The target was the HTH araC/xylS-type domain-containing protein of Leptospira stimsonii: MISVRTAPGLIIIYFYIIEYNFPIFLQKEITENFTELEPGEYSDKTHLTGNSRNLLEGVNLDKIEENVNQFLTNREYLDEEIRLPDFSAYIGLSTHQASYYLNHYRKLSFSDFLNYHRLEEAKQLILSKKNLNLLEIAFECGFNSPSSFRRACLKFAEKTPKELRNQLIQEEPTLQKLELQTQS

The starting binder was a nanobody, numbered sequentially along its chain: QVQLVESGGGLVQAGGSLRLSCAASGFTYSDYLQHWYRQAPGKEREWVAAIDSDGGSTHYADSVKGRFTISRDNAKNTVYLQMNSLKPEDTAVYYCNVEILSATRQLYDYWGQGTQVTVSA

The predicted pose of the binder on its target:
């Protein structure tokens, strides 16, 4: 299986690399032929003479979605070192196509796509492992710092980690909540 | 304006102890997260410890767990890092950091200037 390497500051470096690549590439694509809302792909330039651009034209979207579902089922987002090229290779697209897919069909950058699913995992751990503190939960889910976890919580749940935990515990089904509380 | 001032660094022999302080001023929000980070020469900055604002829940990197203790004096708005059983590997510039959630729910990071800790063999 792939790398188990970890490095301090990986999340910051990861966002930095992706944001640099996106602005530069997107800016060039915009000045040539593309709309602002969708990142472009050089390999599709010749068939982009129409009124709109679809970098996934001719791609079997059902197969891509299947590969994305496998990525999620295998919980590959828990790997703190995973990068856009790794995701792209996993789902069978070029990096530009994968970025296009995420922004157009998922409405997320790659970084946000990972952090959304990492946060969904964290929500489950908050309820199933109430003995873990929030930072331990964050690291278990692939976040590299309290800051990256807190930012994801605010972005996707509009709550701080503490608020989110309190909400989840309160919203747990009454029967499940009573059973969990009586077992502790 | 938020300001963070570290102090307490210095030279100490292996096995010794130091206590770092981070005096914070210029903010009144109750929702913040305070950290200690460190950066050794030629290495990337690494997280060391954190303390939550809501009651002093504390968290530590594995490399320092059991040796370092983070604490806060709310009256002085000061965070401490008690470092015991110091090793040469603990030699680094230590930085304090506070992450504040504003009333408009914007996150702000503030960093101190750093304080040098040197542990001799």
């Amino acid at each position: 299986m792939i790398s188990v390497r970890t490095a301090p500051g990986l999340i910051i470096i990861y966002f930095y690399i992706i944001e640099y690549n996106f602005p530069i590439f997107l800016q060039k694509e915009i000045t040539e032929n593309f709309t602002e809302l969708e990142p472009g792909e050089y390999s599709d330039k010749t068939h982009l003479t129409g009124n709109s651009r679809n970098l996934l034209e001719g791609v079997n979207l059902d197969k891509i979605e299947e590969n994305v579902n496998q990525f999620l089922t295998n919980r590959e987002y828990l790997d703190e070192e995973i990068r856009l090229p790794d995701f792209s290779a996993y789902i069978g697209l070029s990096t530009h196509q994968a970025s296009y897919y995420l922004n157009h069909y998922r409405k997320l950058s790659f970084s946000d796509f990972l952090n959304y699913h990492r946060l969904e995992e964290a929500k489950q751990l908050i309820l199933s492992k109430k003995n873990l503190n929030l930072l331990e939960i964050a690291f278990e889910c692939g976040f590299n710092s309290p800051s990256s976890f807190r930012r994801a919580c605010l972005k996707f749940a509009e709550k701080t980690p503490k608020e989110l935990r309190n909400q989840l515990i309160q919203e747990e089904p009454t029967l499940q909540k009573l059973e969990l509380q009586t077992q502790s | 304006q938020v300001q963070l001032v570290e102090s307490g660094g210095g030279l100490v022999q292996a096995g010794g102890s130091l206590r770092l302080s981070c005096a914070a001023s210029g903010f009144t929000y109750s929702d913040y997260l305070q950290h200690w980070y460190r950066q050794a020469p030629g290495k990337e900055r690494e997280w060391v410890a954190a303390i939550d604002s809501d009651g002093g829940s504390t968290h530590y990197a594995d490399s320092v767990k059991g040796r370092f203790t983070i604490s806060r004096d709310n009256a002085k708005n000061t965070v401490y890092l008690q470092m015991n059983s110091l090793k040469p590997e603990d030699t680094a510039v230590y930085y304090c950091n506070v992450e504040i959630l504003s009333a408009t729910r914007q996150l702000y990071d503030y960093w101190g200037q750093g304080t040098q800790v040197t542990v001799s063999a």

All structures here were computed, and every effect on binding is a prediction drawn from them rather than a measurement.

The first trial combined T58I in CDR2 with E99Y in CDR3. T58 grazed target N133, while E99 hydrogen-bonded to target S147 and made a salt bridge and a backbone hydrogen bond with R150. With these changes, the predicted interaction was undermined, and the starting sequence remained the working design. The variant could not be placed reliably. A bulky ring may have disrupted the polar contacts at position 99, but neither change was tested alone.

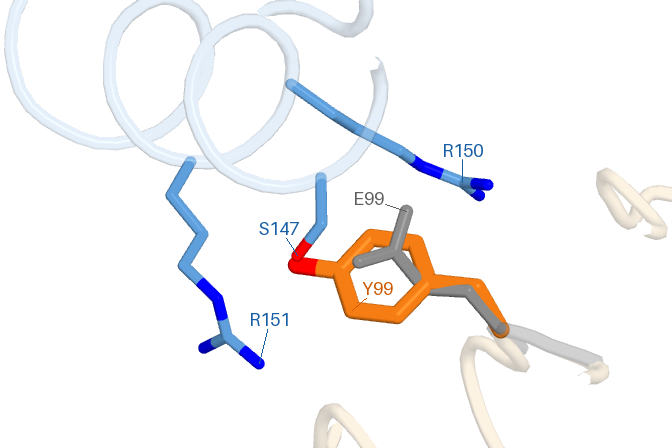
E99Y near target S147, R150 and R151, with the old side chain gray, the new one orange and target residues blue. Throughout, dashed lines are the polar contacts of just the one model drawn; the text follows the consensus of the predictions, so the two can differ.

Trial 2 introduced T104P at a CDR3 position with no stable target contact. When it was applied, predicted binding went down, and the change was dropped. No dependable pose emerged. Contacts did not explain the loss, although proline may have restricted the loop that presents binder R105 and L107.

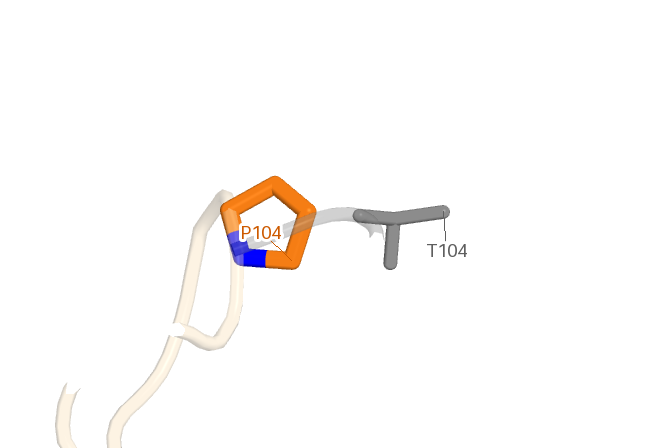
T104P, with no target residue close enough to be drawn.

Trial 3 made S53T in CDR2, where the serine had no lasting contact with the target. The variant was predicted to be about as tight as the working design and was not kept. T53 brushed target K162, and binder H59 gained contact with target F139. The extra methyl group seemed to fit without adding much.

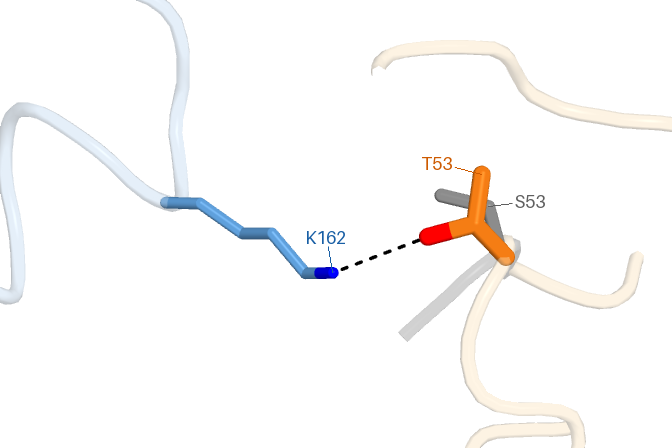
S53T beside target K162.

Trial 4 tested L101W in CDR3, where the leucine rested against target L154. The model expected binding to fall, and leucine was retained. The binder's placement became uncertain, possibly because tryptophan was too large for the space beside this helical residue.

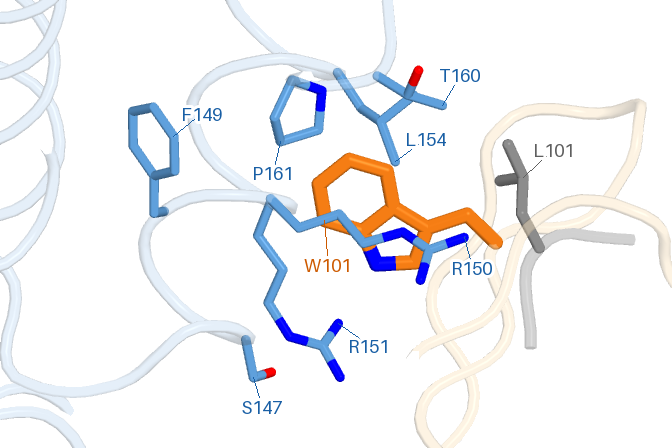
L101W among target residues including R150, R151 and L154.

In trial 5, D31F replaced a CDR1 aspartate that held target R150 through a salt bridge and a backbone hydrogen bond. The change probably left the binder attached less tightly, according to the model, and was discarded. No reliable complex was obtained. Phenylalanine cannot pair with arginine as a carboxylate does, which suggested that the charge mattered.

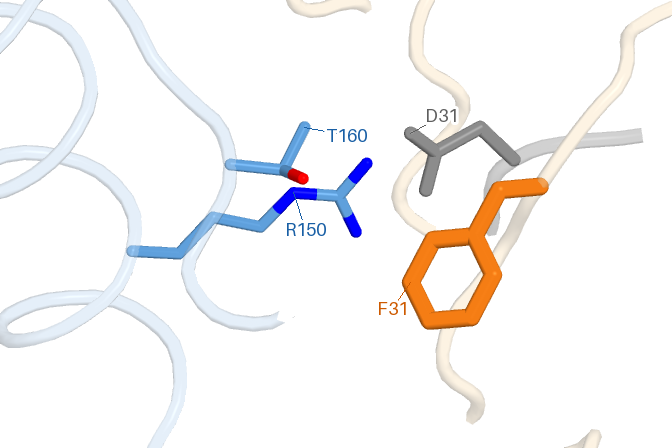
D31F near target R150 and T160.

Trial 6 paired G55N with S57D, at CDR2 positions that had no consistent target contact. Due to these changes, the predicted interaction was greatly reinforced, and the variant became the working design. N55 lightly touched target K162, D57 lay against target N133, and binder H59 reached target F139. That last contact had brought no benefit in trial 3, so a broader polar contact along CDR2 was the likelier reason. The gain could not be assigned to either change alone.

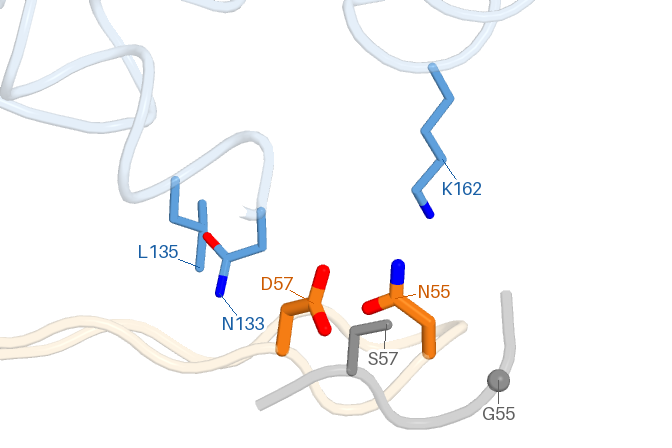
S57D and G55N with target N133, L135 and K162.

Trial 7 applied L107G to a CDR3 leucine that lay across target R150, R151 and L154. Predicted binding went down sharply, and the leucine stayed. The variant had no well-defined pose. Glycine presumably uncovered L154 and the aliphatic stems of the arginines, and may also have loosened the loop.

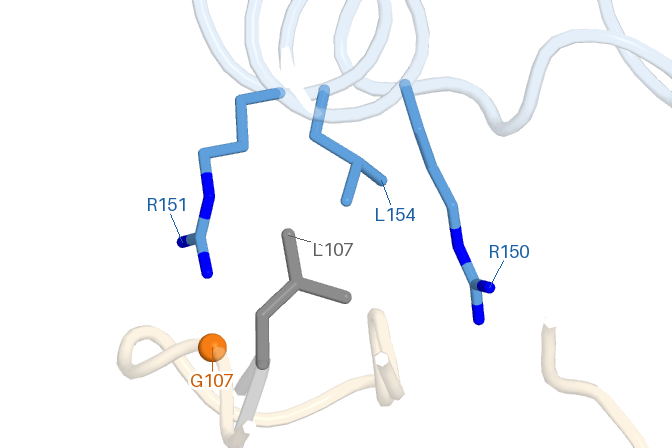
L107G near target R150, R151 and L154.

Trial 8 introduced E99N. The glutamate then formed salt bridges with target R150 and R151, a backbone hydrogen bond with R150, and packing and a hydrogen bond with S147. The variant was predicted to be tighter than the working design and replaced it. N99 stayed against S147 and hydrogen-bonded to R150 through both side chain and backbone, while binder L33 gained contact with R150. The salt bridges were apparently dispensable, perhaps because a shorter, neutral amide fitted better and cost less to bury.

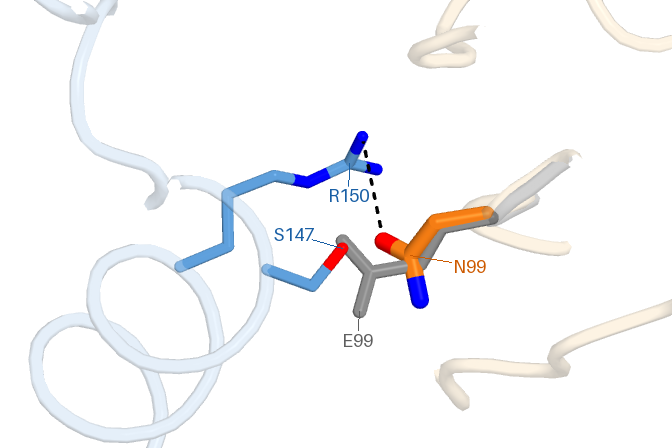
E99N with target S147 and R150.

Trial 9 made H59A in CDR2, where the histidine contacted target L135, E136 and F139. The model expected binding to hold, and the working design was unchanged. A59 still met L135 and E136 but not F139. The pose shifted: binder L33 reached target L135, binder Y37 hydrogen-bonded to target S145, and binder D31 lost its backbone bond to target R150. These gains and losses may have cancelled.

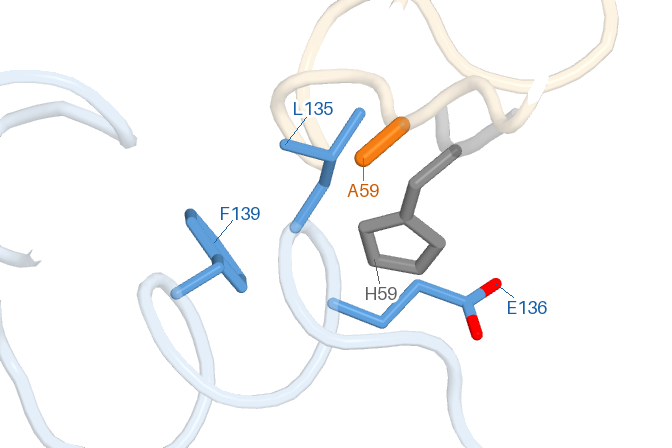
H59A beside target L135, E136 and F139.

Trial 10 tested L33Q in CDR1, where the leucine sat against target P146 and R150. By prediction, this left the binder holding the target less tightly, so it was not adopted. Q33 kept R150 but lost P146, and a salt bridge between binder D31 and target K162 disappeared. A polar amide was probably a poorer partner for the nonpolar proline ring.

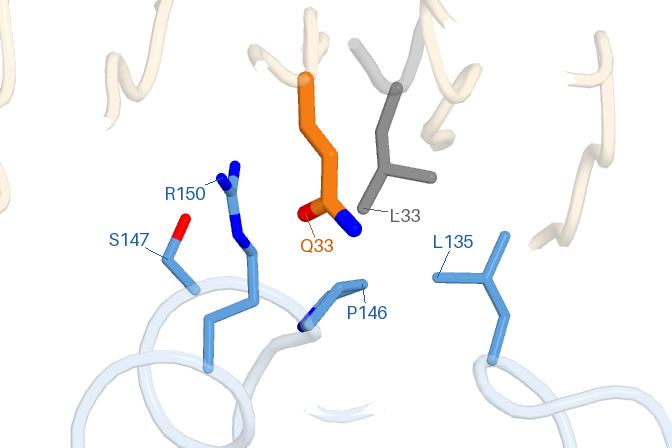
L33Q with target L135, P146, S147 and R150.

In trial 11, R105M replaced the CDR3 arginine that formed a salt bridge with target E163. Due to this change, the modelled interaction was weakened, and arginine was retained. M105 only skimmed target L154, T160 and E163, which apparently did not make up for the lost charge pair.

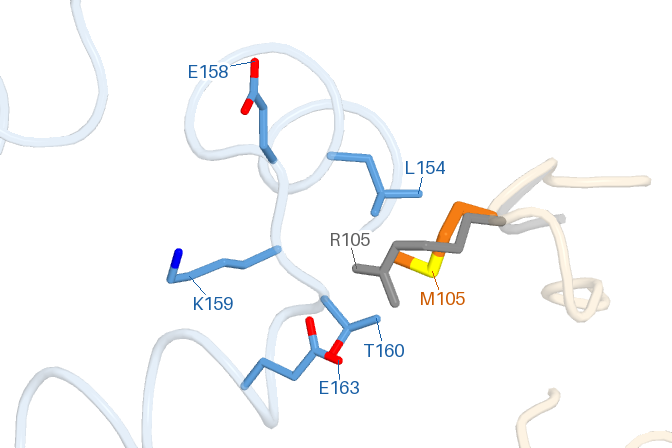
R105M near target L154, T160 and E163.

Trial 12 combined Y32K in CDR1 with D109N in CDR3. Y32 had marginal contact with target R150, as D109 then had with target S147. When both were applied, predicted binding stayed flat, and neither was carried forward. K32 remained at the edge of R150, and N109 grazed target E36 and E38. The pose moved, bringing binder Y37, R45 and W111 against target P39, but this extra framework contact gave no evident advantage.

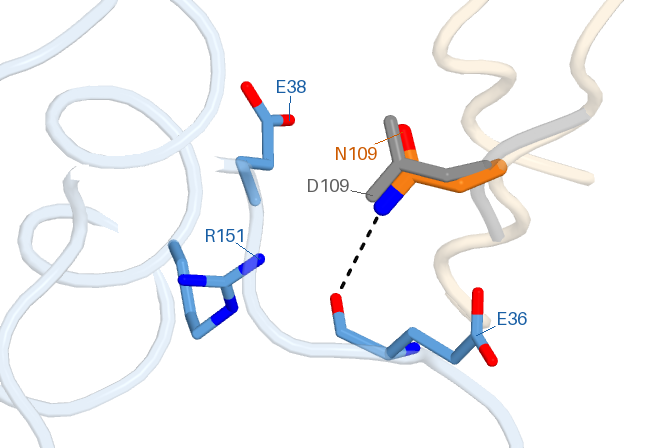
D109N with target E36, E38 and R151.

Trial 13 made L33S, again replacing the leucine that contacted target P146 and R150. The variant was predicted to be far looser than the working design and was set aside. S33 hydrogen-bonded to R150 but left P146. Binder H59 gained packing and a hydrogen bond with target N133, but binder H35 lost its hydrogen bond to target S147, and binder D31 and D52 lost their salt bridges to target K162. Together with L33Q, this suggested that nonpolar bulk at position 33 seated the surrounding interface.

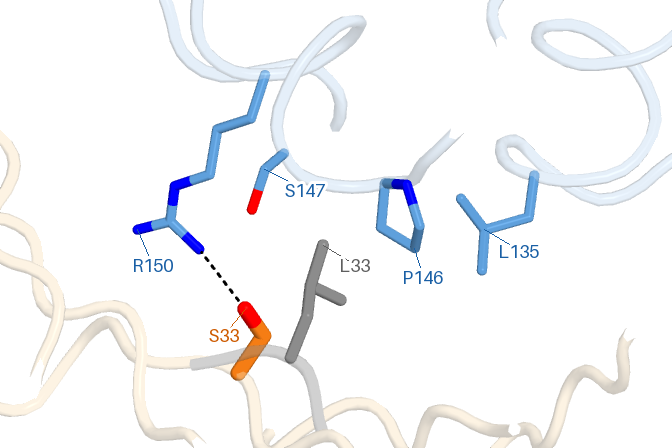
L33S with target L135, P146, S147 and R150.

Trial 14 paired H59Y with L107F. H59 contacted target L135, E136 and F139, and L107 contacted target R150, R151 and L154. The model expected binding to fall steeply, and both original residues were kept. Each new ring met the same partners as its predecessor, but the pose shifted and binder L33 came away from target P146. Added bulk may have displaced the binder, though either change could have been responsible.

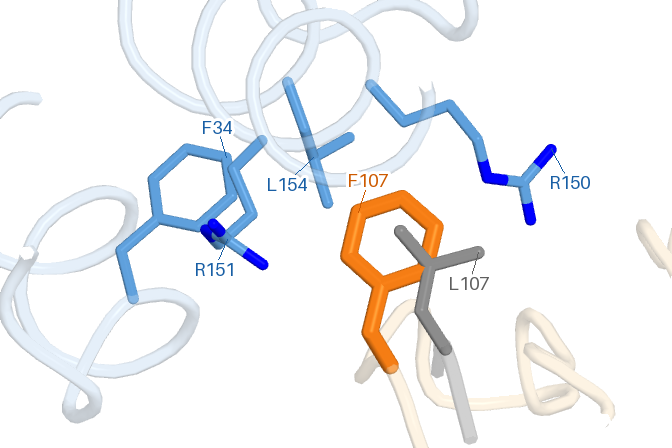
L107F with target F34, R150, R151 and L154.

Trial 15 tested Y32K alone, at the tyrosine that just reached target R150. The model suggested that it left the binder about as tightly bound, and it was not kept. K32 made similarly slight contact, consistent with a peripheral position. Comparison with trial 12 implied that D109N also had little net effect.

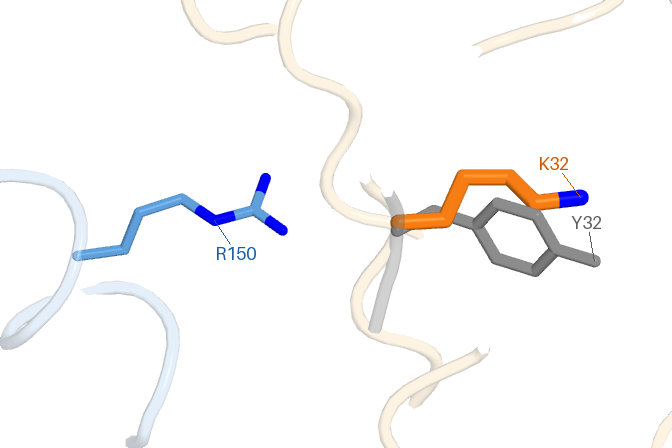
Y32K beside target R150.

Trial 16 introduced D52E in CDR2, where the aspartate formed a salt bridge with target K162. Due to this change, the predicted interaction was severely undermined, and aspartate stayed. E52 preserved the bridge, but binder D31 lost both its backbone bond to target R150 and its bridge to K162, and binder D57 left target N133. The extra methylene probably kept the charge pair at the expense of the neighboring fit.

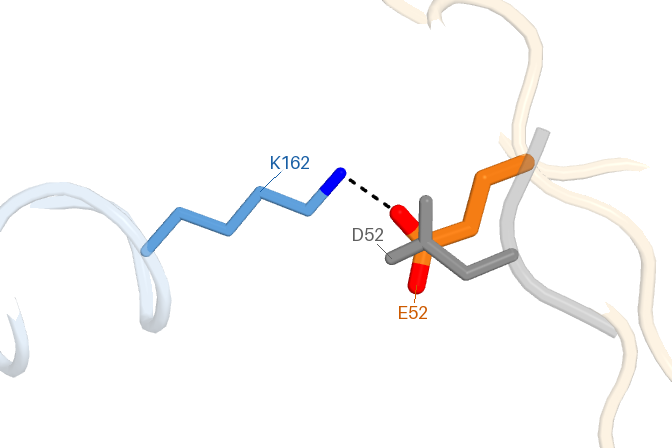
D52E with target K162.

Trial 17 applied D109W to the CDR3 aspartate that lightly touched target S147. Predicted binding went down markedly, and the change was discarded. W109 pressed against target E36, E38 and S147, the pose shifted, and binder N99 gained a hydrogen bond to S147. Since asparagine had been tolerated, the likely problem was a large hydrophobic ring against a polar, acidic surface rather than the loss of charge.

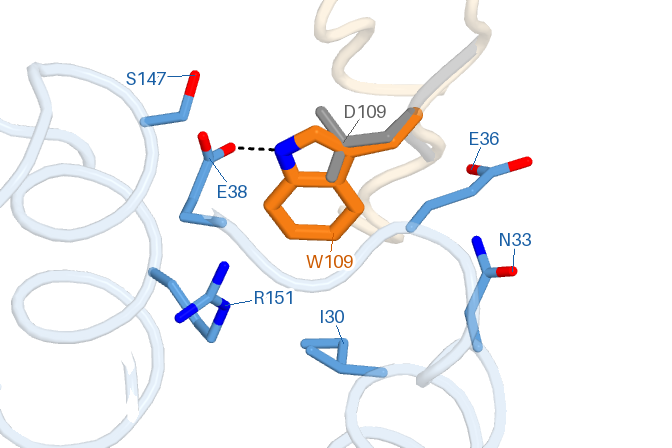
D109W among target residues including E36, E38, S147 and R151.

Trial 18 made H35Q in CDR1, where the histidine lay against target P146 and hydrogen-bonded to S147. The variant was predicted to be tighter than the working design and was adopted. Q35 kept the S147 bond but not the P146 contact. Binder D31 lost its bridge to target K162, and binder N99 lost its backbone bond to target R150. These contacts did not explain the gain, although a flexible amide may have met S147 with less strain.

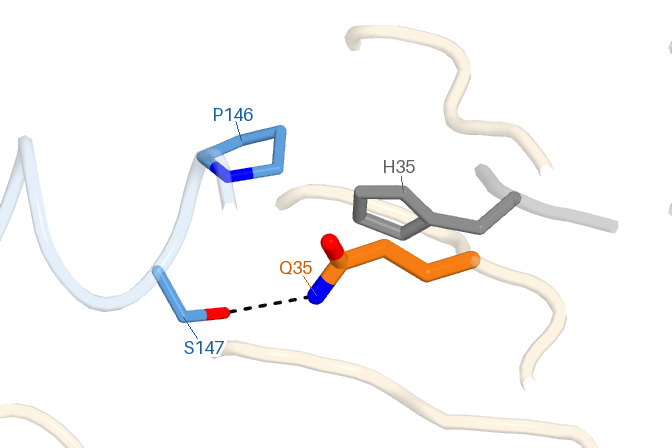
H35Q with target P146 and S147.

The best design carried H35Q, G55N, S57D and E99N. It had a confidently modelled interface and was predicted to bind far better than the start: QVQLVESGGGLVQAGGSLRLSCAASGFTYSDYLQQWYRQAPGKEREWVAAIDSDNGDTHYADSVKGRFTISRDNAKNTVYLQMNSLKPEDTAVYYCNVNILSATRQLYDYWGQGTQVTVSA

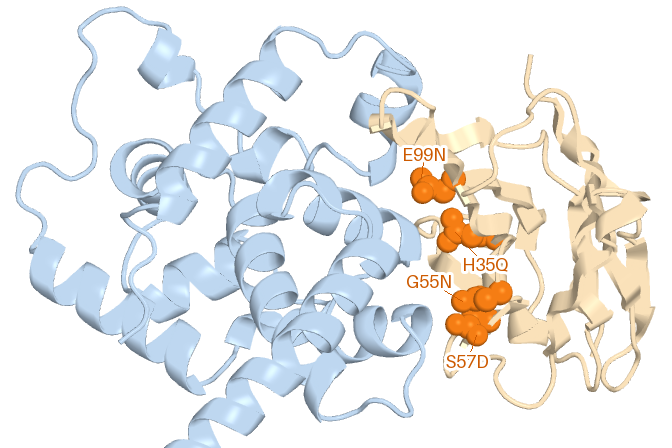
The final complex, with the target pale blue, the binder pale orange and side chains that differ from the start as orange spheres.

Overall, the predictions favored medium-sized nonpolar side chains against the target's helices: binder L33 on target L135, P146 and R150, binder L107 on target R150, R151 and L154, and leucine over tryptophan at 101. Binder W47 and H59 covered the region around target F139, although position 59 tolerated alanine. Near target S147 and R150, neutral amides were preferred at binder positions 35 and 99.

Around these, the predictions favored complementary charges: binder D31 with target R150, the short D52 with target K162, and binder R105 with target E163. Binder D54 and D109 also paired with target K162 and R151 in the final model, though the charge at 109 seemed optional. Binder N55 and D57 were favored as a pair, near target K162 and N133, while the changes tried at 32 and 53 mattered little. The predictions argued against polar residues at 33, glycine at 107, proline at 104, a longer acid at 52 and neutral replacements for D31 or R105. Every variant that introduced a large aromatic residue was also predicted to bind less well, although some carried a second change.